Mutating a two-helix minibinder against a sulfur relay protein

The starting design is a 73-residue minibinder that lays two helices against a Desulfococcus sulfur relay protein of the TusE/DsrC/DsvC family. The structures and binding effects described here all come from computation, not measurement.

Target: MATIEFKGKEFDVDEDGFITDYKQWNQEWVEYVKEQEGIDELTDEHHLVVKVLQEYYEKNGIAPMVRVLSKLTKMKLKHIYELFPSGPGKGACKMAGLPKPTGCV

Starting design: GQEEEEEEDMRLQYDYFRENAPSYRKHFRDQRRLARTLSPAEARELLRMLRNNIRPFREDEREMRAFERRQNQ

Backbone model:
Amino acid sequence: MATIEFKGKEFDVDEDGFITDYKQWNQEWVEYVKEQEGIDELTDEHHLVVKVLQEYYEKNGIAPMVRVLSKLTKMKLKHIYELFPSGPGKGACKMAGLPKPTGCV
Amino acid sequence: GQEEEEEEDMRLQYDYFRENAPSYRKHFRDQRRLARTLSPAEARELLRMLRNNIRPFREDEREMRAFERRQNQ
């Protein structure tokens, strides 16, 4: 376990860089992950994916699998990879501040 | 075309499923185990959430296994 500091905020992360406490999530975390992913600018589509993930997690206690995510966002999985180069797990779920489920790659 | 795009999308979904499904299965087992240590009211709520989470996962499991069989033909 480690601590990341970015723009005056601190985040506790696991070995793969996922937040271990969802309550630490904030806009500085979003910006941090944006830079890690190499995303130039976050668009409305990026924000929609993050919002959908967070709402689903808050209701169900677990991240949706990609088929469900695709249905809720109305985006093909290919498009989600275009938005988040590391994919829905390492990219989008990480940006959303969702903890890494065991084996999330 | 559209058919090629759909096939590529299904392959991406399949790859993601193979990588992540074991973690989801472990989570479901852990939640069932946790429920046995909770009060009756807490256990009922946890198991309700668990059932609602398992249903879409089983649907995806069936779809991905059907996809796998088609690719092996």

Helix 1 runs from the target's K76–K78 stretch, past V66 and P88, to the I62–M65 loop and the C-terminal tail. Helix 2 meets the target's N60, I62 and R67. Each mutant is built on, and compared with, the best design so far, which I call the reference.

We begin with E6H, Y16H, M49E and E59D. Binder Y16 rests on target V66 and P88, and M49 on N60, while E6 and E59 only graze K76 and R67. The predicted association deteriorates sharply. H16 keeps V66 but loses P88, and E49 hardly reaches N60. Smaller or charged replacements probably cover these surfaces poorly, though no single mutation can be blamed.

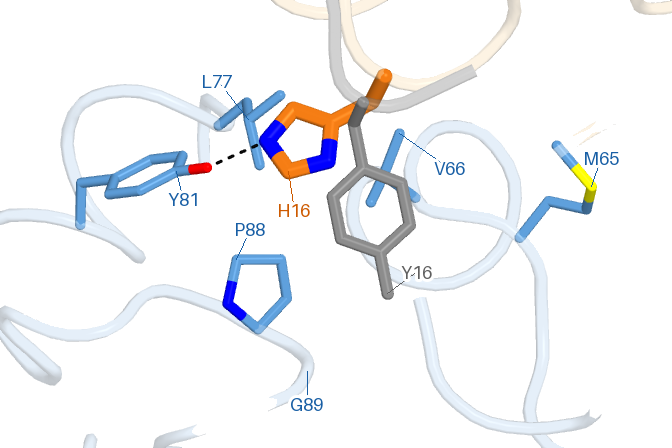
Y16H near target V66 and P88, with the old side chain gray, the new one orange and target residues blue. Throughout, dashed lines are the polar contacts of just the one model drawn; only those that persist from model to model count as bonds in the text.

Next come D9L, N20Q, H27Y and P56A. Binder D9 and N20 hydrogen-bond to the backbones of target L77 and V105, H27 touches I62, and P56 brushes Y56 and V68. I'd call this a heavy loser for predicted binding. The binder shifts, and although L9 and A56 find nonpolar contacts, both hydrogen bonds go, Y27 leaves the surface, and L12 comes off target L77 and K78. Lost polar anchoring may explain the slide.

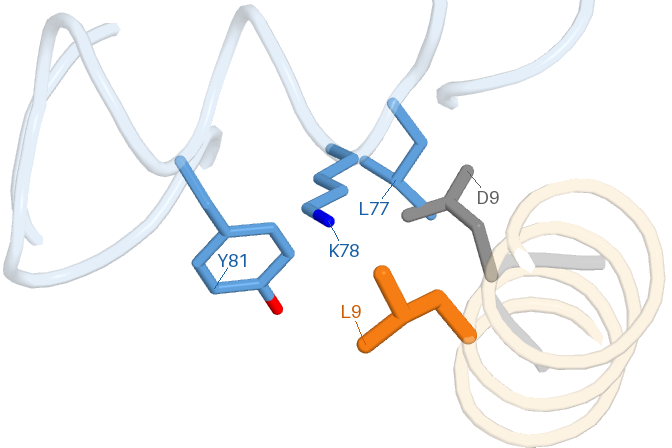
D9L, with the binders superposed, beside target L77, K78 and Y81.

D60E lengthens a binder side chain that forms a salt bridge with target R67. The predicted outcome is a gain of affinity. E60 trades the bridge for a hydrogen bond to the R67 backbone and also lies against M65, so the extra methylene seems to bring the carboxylate to a better partner. D60E enters the reference.

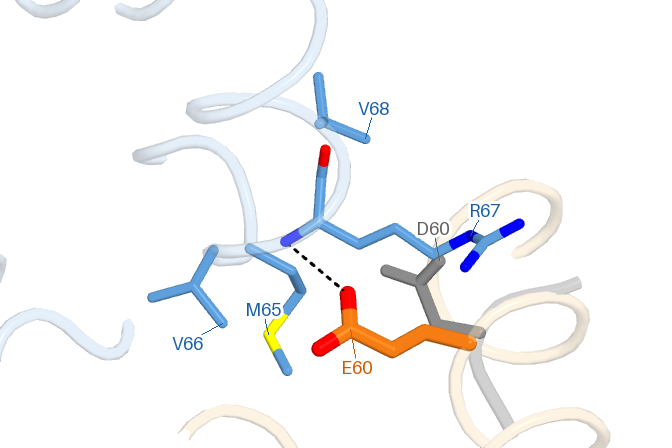
D60E beside target M65 and R67.

D9E makes the same extension where the binder touches target K76 and accepts a hydrogen bond from the L77 backbone. Computed binding increases. E9 now bonds to the backbones of both L77 and K78, probably because the longer arm fits its carboxylate to the exposed amides there. D9E is carried forward too.

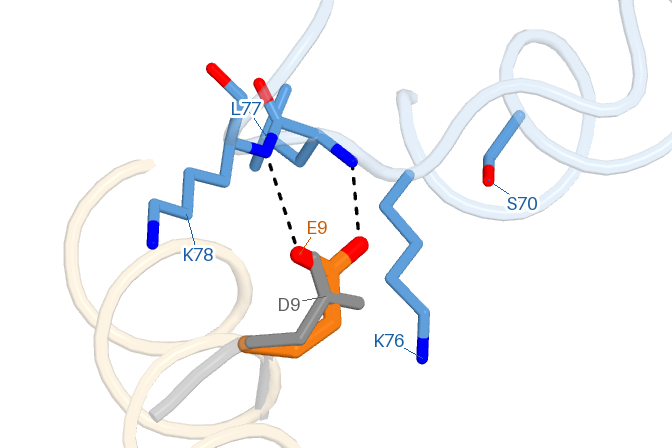
D9E beside target K76, L77 and K78.

Y24Q replaces a binder ring that lies against target I62, M65 and P101 and hydrogen-bonds to the backbone of A63 and P64. The modelled grip loosens. Q24 bonds to target G103 instead, and the binder's F17, H27 and M49 lose contacts. Glutamine apparently cannot both cover the nonpolar loop and reach its backbone as tyrosine does.

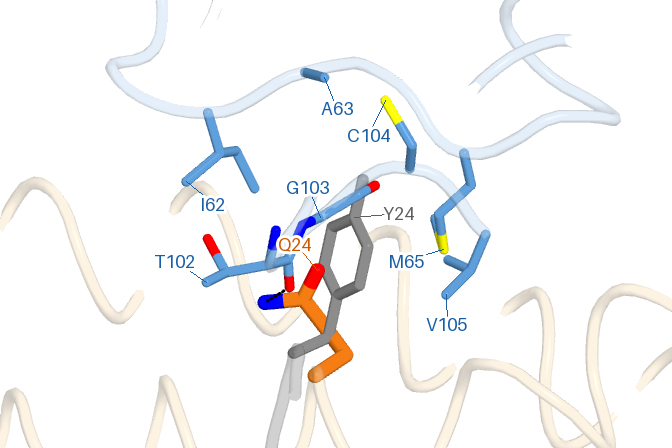
Y24Q among target I62, A63, M65 and G103.

E9D, Q13D, E19D and E60D put aspartate at four binder positions. E9 and E60 hold their backbone bonds, Q13 hydrogen-bonds to target R67, and E19 has no lasting partner. The predicted association deteriorates badly. D9 forms a salt bridge with target K76, and D13 and D60 with R67, but the backbone bonds at 9 and 60 vanish. Exposed charge pairs seem a poor substitute, consistent with the two single mutants reversed here.

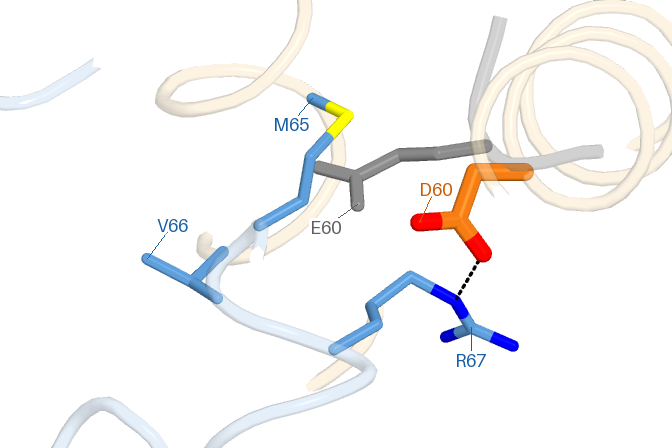
E60D beside target M65, V66 and R67.

E9K reverses the charge of the binder residue bonded to the target's L77 and K78 backbone. I'd call it a big loser in the prediction. K9 merely skims L77, and binder M49 and N53 lose their hold on N60. Lysine cannot accept those hydrogen bonds and is probably repelled by target K76 and K78.

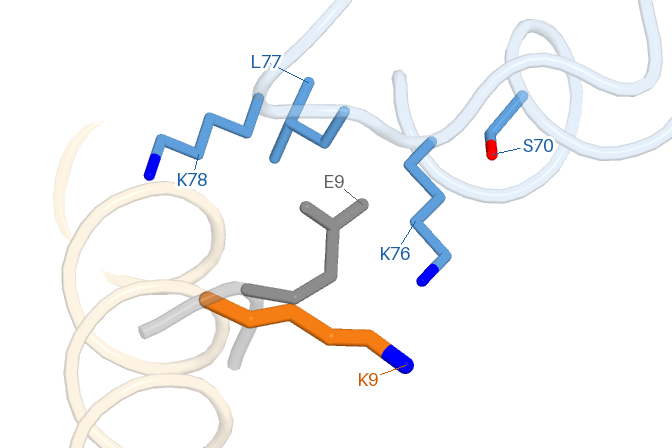
E9K beside target K76, L77 and K78.

Q71M changes a residue near the binder's C terminus with no persistent target contact. No real change in affinity is predicted. M71 also stays clear, presumably too distant to matter, and the reference keeps Q71.

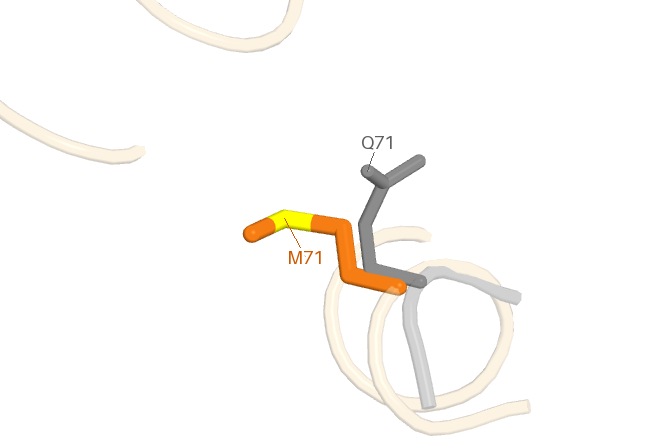
Q71M, with no target residue near enough to draw.

E8D shortens a binder side chain that forms a salt bridge with target K78. Computed binding is about the same. D8 loses the contact altogether, which suggests that this bridge is worth little. E8 stays.

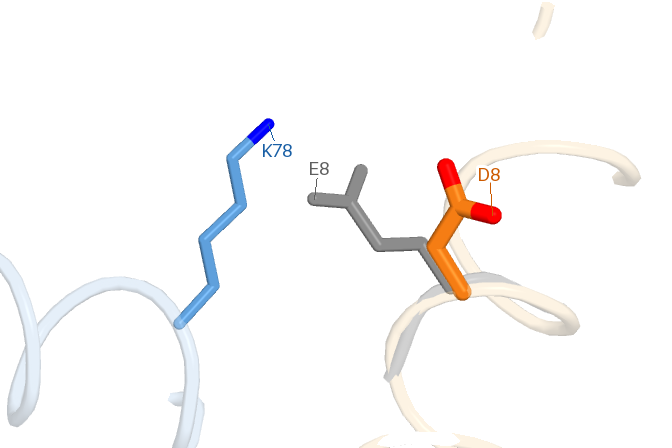
E8D beside target K78.

Now take F28A, M49A, E60Y and E63G. Binder F28 grazes target I62, M49 touches N60, E60 engages M65 and the R67 backbone, and E63 leans on R67. The modelled grip is greatly loosened. The binder has no reliable placement, so new contacts cannot be read. Removing the E60 carboxylate, trimming nonpolar side chains and putting glycine in a helix could all contribute.

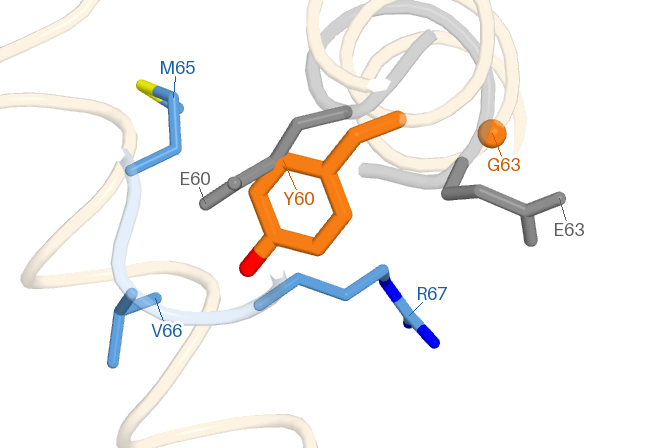
E60Y and E63G near target M65, V66 and R67.

Another mutant combines E19R, M49I, N53V and E63V. Binder E19 is unengaged, M49 touches target N60, N53 bonds to the N60 backbone and touches I62, and E63 leans on R67. The predicted association improves. R19 hydrogen-bonds to target Y81 and reaches V105, I49 and V53 cover N60, V53 keeps I62, and V63 stays against R67. Compact nonpolar groups may suit this face despite the lost N53 bond, or the arginine may supply the gain; the mutant cannot separate them. All four join the reference.

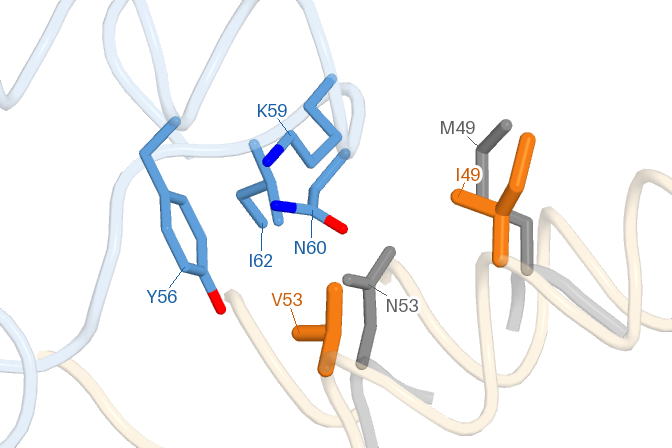
N53V and M49I near target Y56, K59, N60 and I62.

With E5D, E8D, Y24H and E60M, the binder changes at unengaged E5, at the E8 bridge to target K78, and at Y24 and E60, which bond to the backbone of A63, P64 and R67. I'd call this a severe loser for expected binding. No trustworthy arrangement emerges. E8D was harmless alone, so I suspect positions 24 and 60: histidine is shorter than tyrosine, and methionine has no carboxylate.

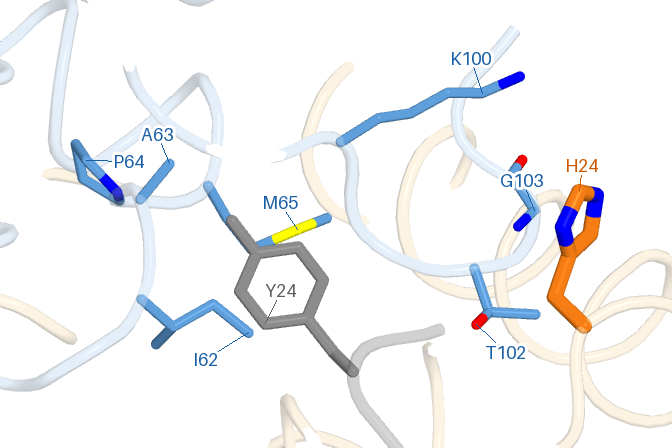
Y24H, superposed on the earlier pose, beside target I62, A63, P64 and M65.

Then come N20A, P22L, Y24W and V63L. Binder N20 brushes target C104 and V105, P22 is unengaged, Y24 sits on the I62–M65 loop, and V63 touches R67. The predicted outcome is a loss of affinity. A20 meets target G103, L22 stays free and L63 keeps R67. W24 still covers the loop but makes no backbone bonds, so the missing hydroxyl is a plausible, though unisolated, cause.

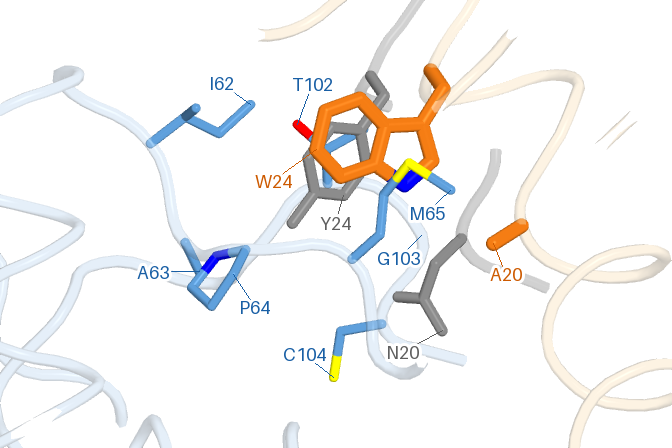
Y24W and N20A near target I62, P64, M65, T102 and G103.

E9Y, Q13Y, S23H and Y24I all alter hydrogen-bonding binder residues: Q13 bonds to target R67, and E9, S23 and Y24 to the backbone at L77–K78, T102 and A63–P64, respectively. Computed binding falls steeply. None of those bonds survives. Y9 moves to target K78 and Y81, Y13 keeps V66 and R67, H23 grazes P101, and I24 leaves the loop for G103. Nonpolar contact alone seems unable to hold helix 1 in register.

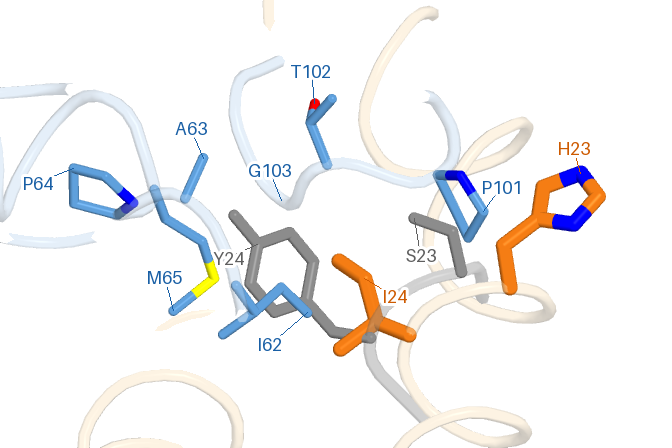
Y24I and S23H near target I62, M65, P101, T102 and G103.

V63I adds a methyl group where the binder leans on target R67. The modelled grip stays much as it was. I63 makes the same contact, while helix 1 swaps some partners around the target's tail. Either branched side chain seems adequate, and V63 stays.

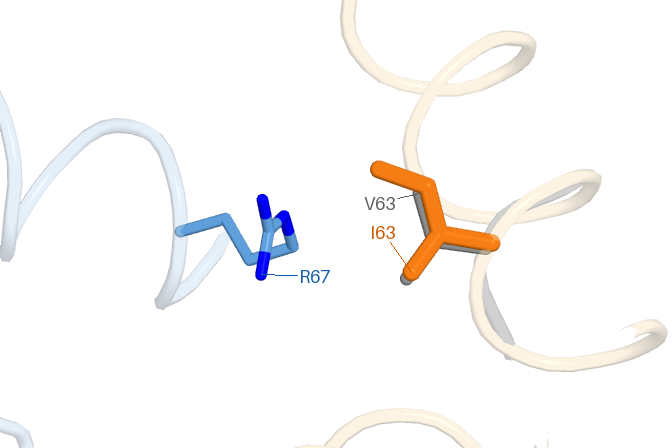
V63I beside target R67.

Q13M replaces a binder residue that lies against target V66, R67 and L77 and hydrogen-bonds to R67. The predicted association holds. M13 keeps those neighbours without the bond, suggesting that filling the space matters more here than polarity. The reference retains Q13.

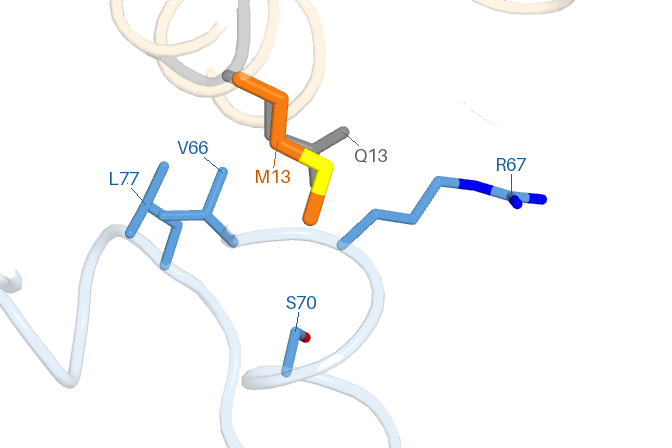
Q13M among target V66, R67 and L77.

The best design carries D9E, E19R, M49I, N53V, D60E and E63V. It is predicted to bind far better than the start, with a confidently modelled interface.

Final design: GQEEEEEEEMRLQYDYFRRNAPSYRKHFRDQRRLARTLSPAEARELLRILRNVIRPFREEERVMRAFERRQNQ

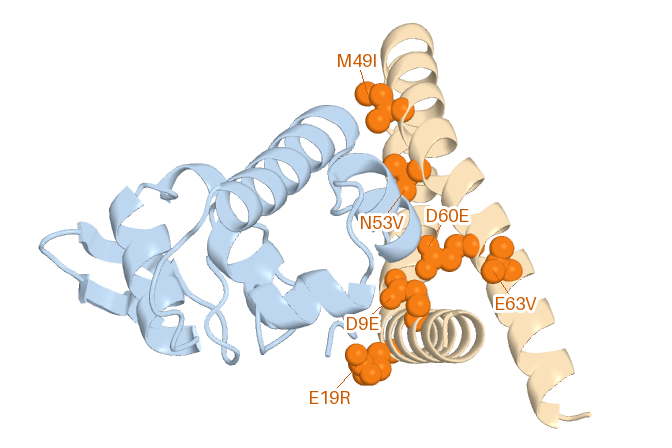
The final complex, with the target pale blue, the binder pale orange and the mutated side chains as orange spheres.

The predictions favor a binder that reaches this target's exposed backbone. That means glutamate at binder position 9 for target L77 and K78, glutamate at 60 for R67, and tyrosine at 24 to cover I62 and M65 while bonding to A63 and P64. Single mutants support all three. With less direct evidence, they favor tyrosine at 16 over target V66 and P88, and, as a group, arginine at 19 toward Y81 with branched nonpolar residues at 49, 53 and 63 against N60, I62 and R67. Binder position 13 accepts glutamine or methionine, and 8 and 71 tolerate the changes tried. The things to avoid are a positive charge at 9, replacing the tyrosine at 24, and shortening the glutamates at 9 and 60, even when that offers salt bridges in place of backbone hydrogen bonds.